The target is a nitrate/nitrite response regulator protein from Gammaproteobacteria, possibly a single domain of it.

Target sequence: MQEKLKVLLIDDHPLMRRGIKQLIELEENFEVIADVGSGAEGISVALQTSPDLIILDLNMKGLSGLDTLRGLRAEEVDARIAILTVSDAKNDILL

Starting minibinder: SFIIAYIIKIALLLIQALPLSFDDVAKKVKKKFPDFNVKAYEKDGKYVFEFDVKDGDNKYKIIMYVTIIKPDENDDDPAGVDYIFKVHVENLN

Predicted structure:
Amino acid sequence: MQEKLKVLLIDDHPLMRRGIKQLIELEENFEVIADVGSGAEGISVALQTSPDLIILDLNMKGLSGLDTLRGLRAEEVDARIAILTVSDAKNDILL
Amino acid sequence: SFIIAYIIKIALLLIQALPLSFDDVAKKVKKKFPDFNVKAYEKDGKYVFEFDVKDGDNKYKIIMYVTIIKPDENDDDPAGVDYIFKVHVENLN
């Protein structure tokens, strides 16, 4: 049995979160063990589930992804944390 | 549609390939996406990956800026590493 990395997904966009979860689970080495809609819930769940990897949306309402990252590190969550921010060409949010 | 899927796939590949050297990571990315004209370089302390992607008749450039923050540069334990992926998508018509 190959080991799968346990993933916690933190994203306050429900449709996007569902799509990202499905895409992650297409990869054989990853399993989404929880997905949550807020930074505060994400910190609580990370402490309960001890994920290997946290994927975190930067553009969450209220508490920013950076503030959530800082909270995770302050609680000494041992996961690798990946903050992901995506823009498309129509928004022209380059650089 | 397919652009988000490629972005997720690339990010997951990068997360698994690090802590390899940047040159080794670049080789893995180029091998995984041989048709994407992958360009990999360092700029302003960040790793940069560029991909030319086709979705039907549409052509896009994906530019991924990667910042890697290790809690201890001398510790090769991947736990506690932070990755910041800033991804831009350009329509090339």

All structures and binding outcomes here are computed predictions, and none has been tested at the bench.

## Mutant 1: L12W

L12, in the binder's first helix, rests against the target's I24, E27 and F30. Swapping it for tryptophan is predicted to be harmful.

W12 keeps F30 and reaches the target's L5 and L53, but leaves I24 and E27. Binder K9 gains a salt bridge to E27, while binder I8, I15 and Q16 lose contact with the target's L23, L53 and F30, respectively. The large ring probably disturbs the fit of the surrounding helix, so the starting design remains the current lead.

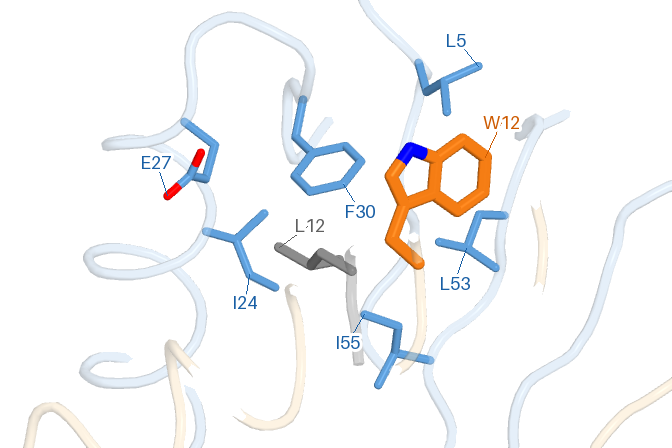
L12W near the target's I24, E27, F30 and L53, with the old side chain in gray, the new one in orange and target residues in blue. Only one of the repeated predictions is pictured each time, with dashes for its possible hydrogen bonds; only those that persist from model to model count as bonds in the text.

## Mutant 2: K46D

K46 sits on the binder's second strand and makes no lasting contact with the target. Reversing its charge with K46D is expected to leave affinity about the same.

D46 also stays clear of the target, which likely explains why the charge matters so little. The swap is not kept.

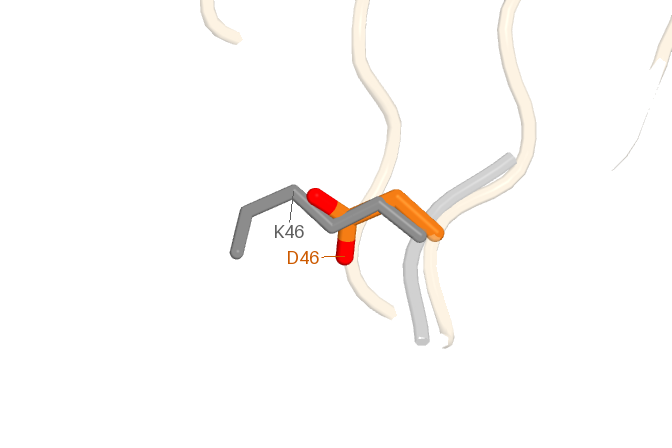
K46D, with no target residue near enough to show.

## Mutant 3: F85Y

F85 lies on the binder's fourth strand. Its ring meets the target's A82 and L84, and its backbone hydrogen-bonds to the target's I83 and T85. F85Y is expected to reduce affinity.

Y85 keeps these partners, but the binder settles in a different position. Binder V81 loses its backbone pairing with target I81, and binder D82 bonds to that backbone instead. The added hydroxyl may be hard to accommodate among nonpolar side chains. Phenylalanine stays.

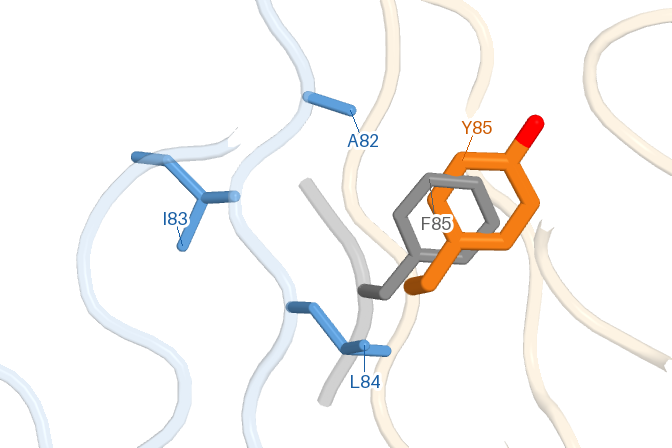
F85Y beside the target's A82, I83 and L84.

## Mutant 4: E90K

Farther along the same strand, binder E90 has no regular partner on the target. The prediction for E90K is that it is harmless, with no real gain.

K90 only grazes target A89, probably too lightly to matter. The current lead is unchanged.

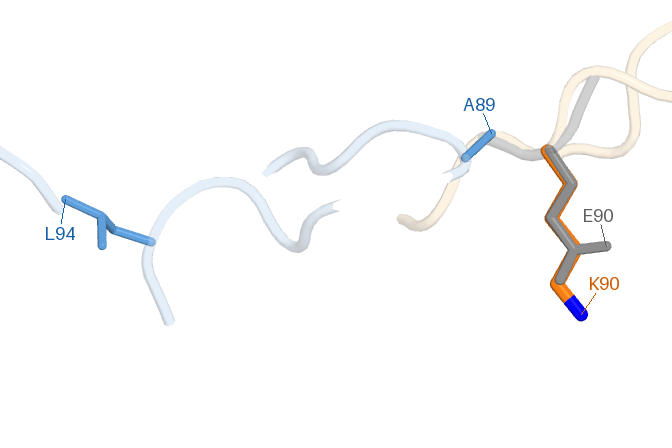
E90K with the target's A89 and L94.

## Mutant 5: I8V

In the first helix, binder I8 leans on the target's helical residues I20 and L23. Trimming it to valine is predicted to be harmless.

V8 keeps L23 and gives up I20, suggesting that the I20 contact is dispensable. With nothing gained, the swap is set aside.

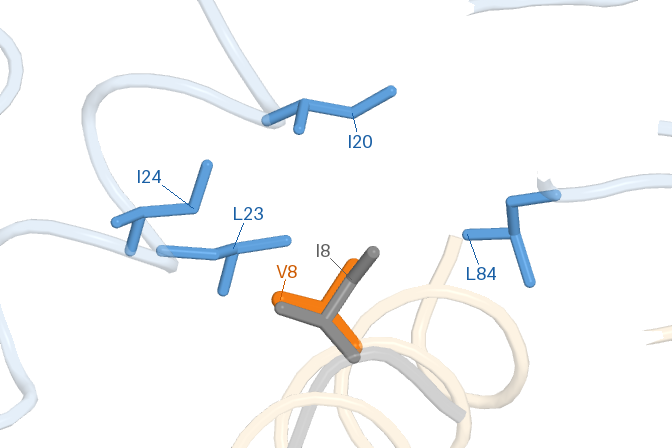
I8V facing the target's I20, L23, I24 and L84.

## Mutant 6: H88F

H88, on the binder's fourth strand, forms a hydrogen bond to target S87. With H88F, expected affinity hardly moves.

Phenylalanine cannot make that side-chain bond and merely brushes target D92. The bond may be worth little, as is common when water can take a partner's place. The current lead keeps H88.

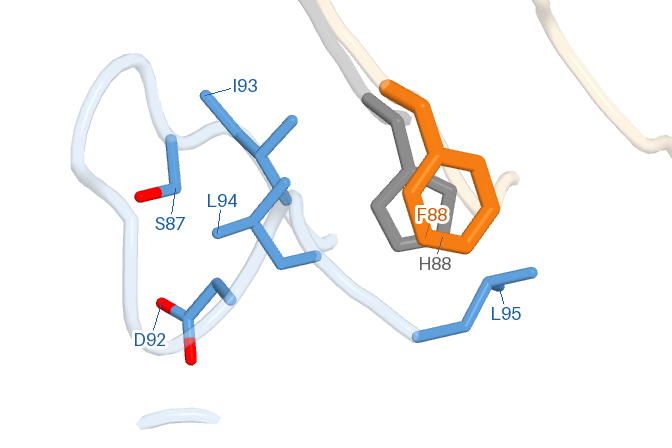
H88F near the target's S87, D92 and L94.

## Mutant 7: A79E

A79, in the binder loop leading into the fourth strand, lightly touches the target's D78 and R80. The swap A79E is predicted to be harmful.

E79 finds no stable partner, not even the positive R80. Binder V81 trades its backbone bond to target I81 for side-chain contact with the target's I81 and I83, and binder D82 comes against target R80. The longer side chain may rearrange the loop and loosen the start of the strand pairing. Alanine is retained.

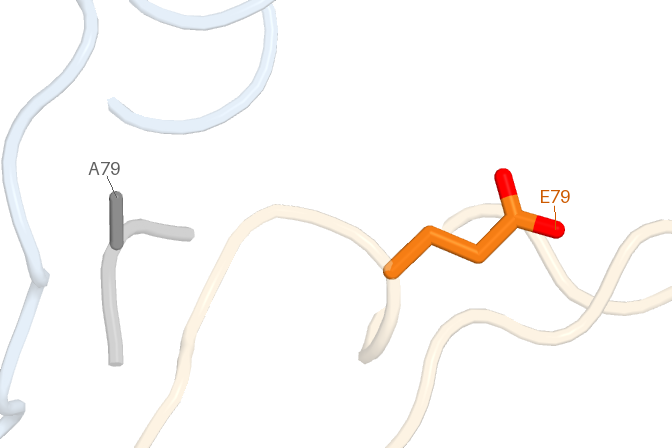
A79E with the old binder overlaid on the new pose and no target residue close enough to draw.

## Mutant 8: G80W

Next in that loop, binder G80 hydrogen-bonds through its backbone to target R73. G80W, despite its added bulk, is predicted to be harmless.

W80 lies against R73 in place of the hydrogen bond. Aromatic rings often sit well on arginine, so one interaction may offset the other. The swap is not carried forward.

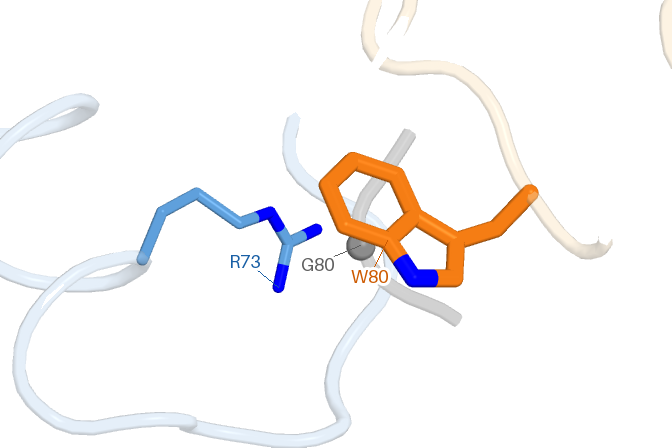
G80W beside target R73, with the old binder overlaid on the new pose.

## Mutant 9: I8M

Binder I8, which contacts the target's I20 and L23, now becomes methionine. No appreciable change in affinity is expected.

The longer, flexible M8 keeps both partners and adds the target's I24 and L84. Together with I8V, this suggests that the site accepts hydrophobic side chains of different sizes without rewarding extra reach. Isoleucine stays.

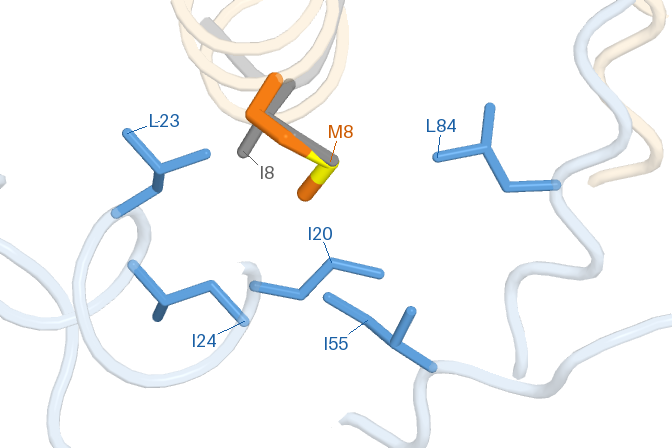
I8M among the target's I20, L23, I24 and L84.

## Mutant 10: L20D

L20 is in a binder loop and does not engage the target. Replacing it with aspartate is expected to enhance affinity.

D20 does not engage the target either, so direct contacts do not explain the gain. An effect on the binder's own loop is one possibility. This mutant becomes the current lead.

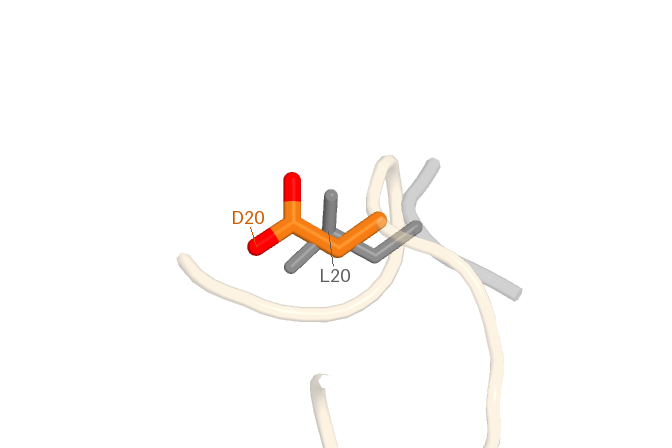
L20D, with no target residue in drawing range.

## Mutant 11: V87S

V87, on the binder's fourth strand, pairs its backbone with the target's T85 and S87 and sets its side chain against target V86. Made in the new lead, V87S is predicted to be harmful.

The serine keeps the pairing and adds hydrogen bonds to the same residues, but loses the V86 contact. Binder I84 picks up target I83, while binder I7 leaves target L84, and binder G80 and V81 lose their backbone bonds to the target's D78 and I81. Extra polar bonds apparently cannot replace valine's nonpolar contact and its preference for strands. The swap is dropped.

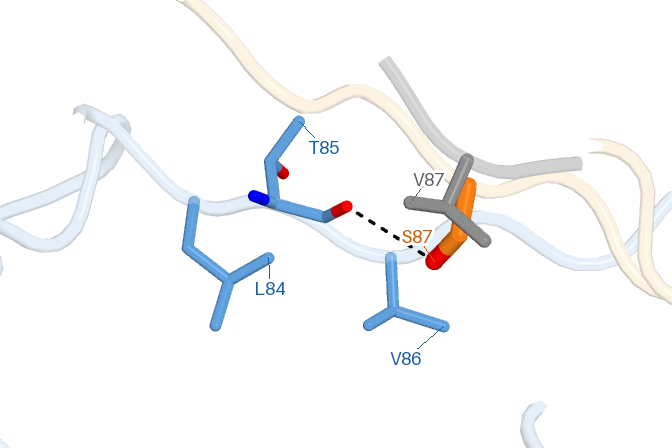
V87S opposite the target's L84, T85 and V86.

## Mutant 12: A79F

In the current lead, the binder's loop residue A79 just skims target D78. Reduced affinity is expected for A79F.

F79 gains a backbone bond to target R80, and binder I4 and I8 reach the target's L95 and I24. However, the backbone bonds from binder G80 and V81 to the target's D78 and I81 disappear, as does the contact of binder I7 with target L84. Both glutamate and phenylalanine here break the I81 pairing, suggesting that the loop needs a small residue. A79 stays.

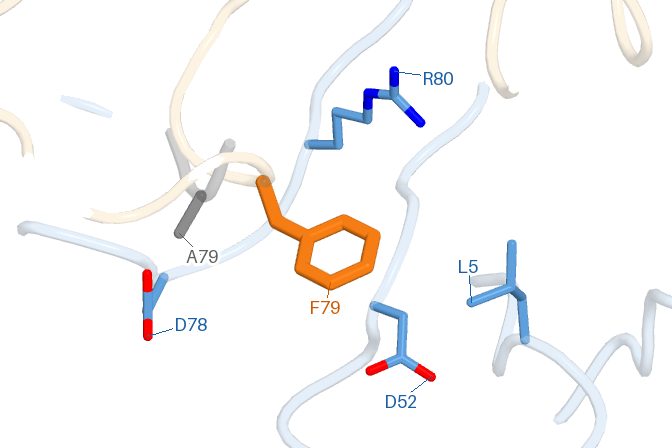
A79F with the target's L5, D52, D78 and R80.

## Mutant 13: N91Y

Binder N91, near the end of the fourth strand, has no consistent contact with the target. The swap N91Y is predicted to be helpful.

Y91 gains no lasting partner, and binder I7 loses touch with target L84, so the contacts leave this result unexplained. Tyrosine generally favors strands more than asparagine does and might steady the binder. N91Y joins L20D in the current lead.

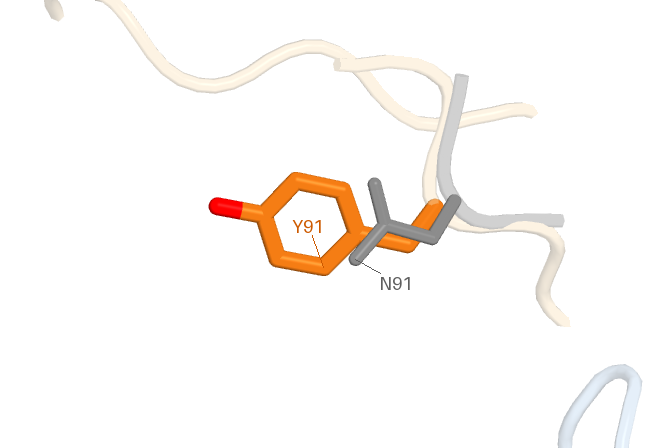
N91Y, with no target residue close enough to appear.

## Mutant 14: D82T

At the start of the binder's fourth strand, D82 touches target L69 and forms a salt bridge with target R73. D82T is expected to enhance affinity.

T82 still hydrogen-bonds to R73, keeps L69 and adds contact with target I81. Binder I7 regains target L84, although binder Y83 and K86 lose contact with the target's A82 and T85. Threonine probably suits this mixed site because it offers a hydroxyl to the arginine, a methyl group to the nonpolar neighbors and a shape that favors strands. The current lead now carries D82T as well.

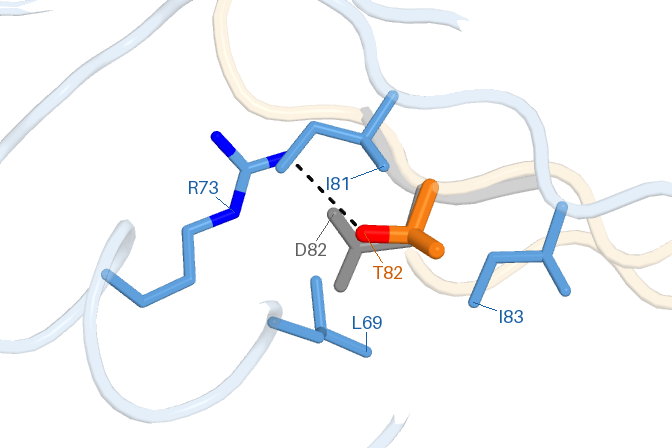
D82T with the target's L69, R73, I81 and I83.

## Mutant 15: V89D

Binder V89 continues the strand pairing, with backbone bonds to the target's S87 and A89. An aspartate here is predicted to be harmful.

D89 loses those bonds and has only a glancing contact with S87, while binder I4 lets go of target L95. Aspartate is a poor strand former and may also be repelled by target D88, so this end of the pairing likely frays. Valine is kept.

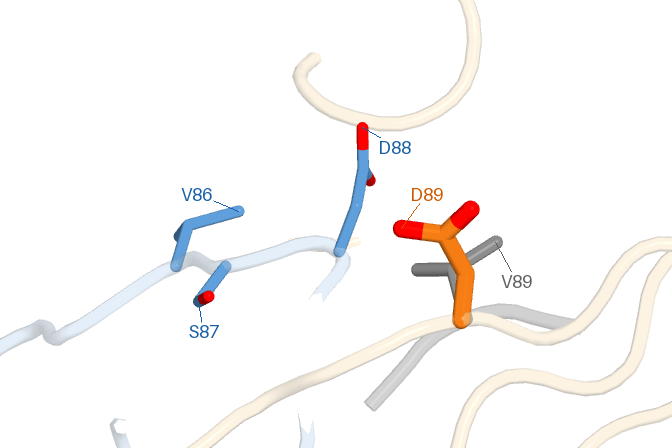
V89D near the target's V86, S87 and D88.

## Mutant 16: I8L

In the current lead, the helix residue I8 contacts only target L23. Predicted affinity is essentially unchanged by I8L.

L8 adds the target's I20 and I24, while binder I15 slips off target A82. As with valine and methionine, the site seems content with any of these nonpolar shapes. The swap is not adopted.

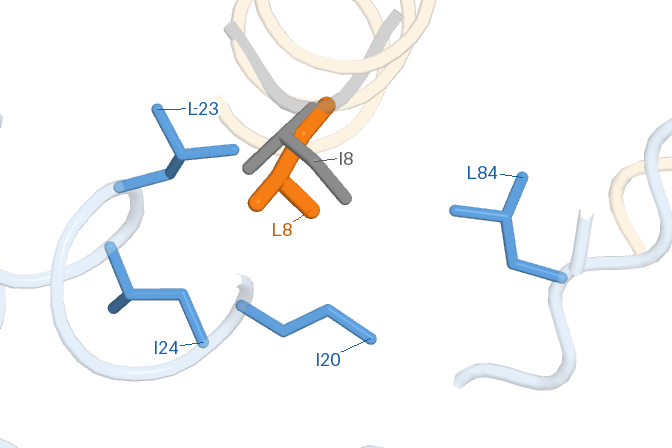
I8L facing the target's I20, L23, I24 and L84.

## Mutant 17: K86R

K86, on the binder's fourth strand, sits at the edge of contact with target T85. K86R is predicted to be harmless.

R86 keeps the positive charge and the same faint contact, so the target probably sees little difference. The current lead stands.

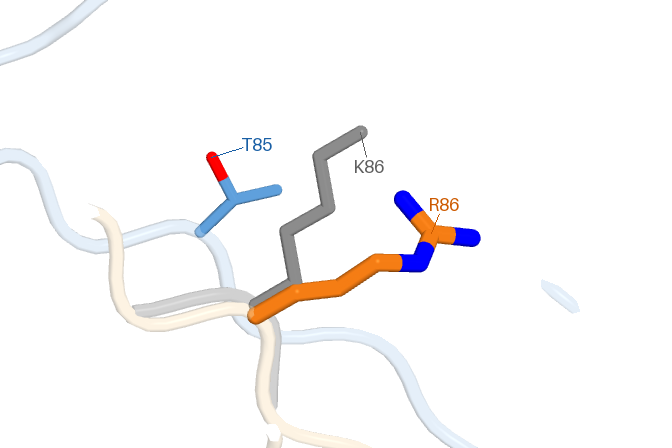
K86R next to target T85.

## Mutant 18: F85R

Binder F85 still nestles against the target's A82 and L84, with its backbone paired to the target's I83 and T85. F85R is expected to reduce affinity sharply.

The complex can no longer be modelled reliably, so no new contacts can be assigned. Placing a charge in this nonpolar site is probably very costly, consistent with the milder penalty for tyrosine's hydroxyl. The swap is rejected.

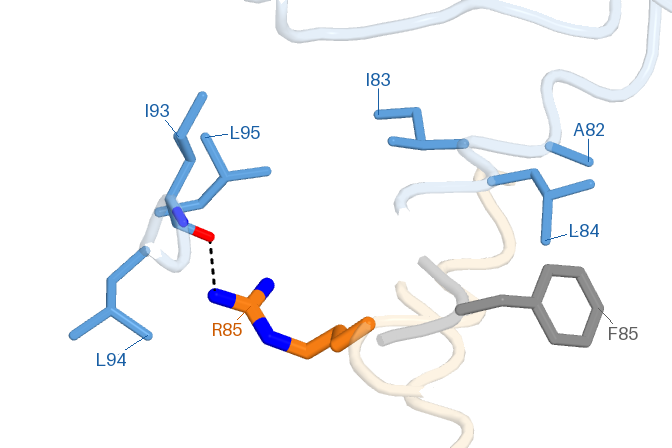
F85R with the target's A82, I83, L84 and L94.

## What the predictions favor

The best design combines L20D, D82T and N91Y. It has a confidently modelled interface and is predicted to bind far better than the starting design.

Final minibinder: SFIIAYIIKIALLLIQALPDSFDDVAKKVKKKFPDFNVKAYEKDGKYVFEFDVKDGDNKYKIIMYVTIIKPDENDDDPAGVTYIFKVHVEYLN

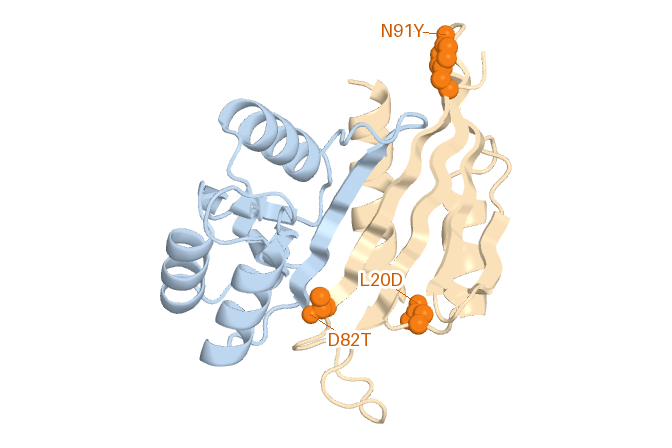
The final complex, with the target in pale blue, the binder in pale orange and the side chains that differ from the start as orange spheres.

The predictions favor a binder that pairs a strand with the target's I81 to A89, through the backbones of binder V81, Y83, F85, V87 and V89. Along it, they favor phenylalanine at 85 against the target's A82 and L84, valine at 87 against target V86, and valine at 89. At binder position 82, threonine is preferred to aspartate, serving both the charged R73 and the nonpolar L69 and I81 of the target.

The binder's first helix covers a neighboring, largely hydrophobic surface that includes the target's L23, I24, F30, L53 and L84. Leucine suits binder position 12 better than tryptophan, while isoleucine, valine, methionine and leucine serve about equally at 8. The swaps tried at binder positions 46, 80, 86, 88 and 90 make little predicted difference, and the favored D20 and Y91 act without lasting target contact.

The changes to avoid, according to the predictions, are polar or charged replacements at binder positions 85, 87 and 89, and bulky ones at 12 and 79. Added contacts are a poor trade when they cost the backbone pairing or the nonpolar fit beside it.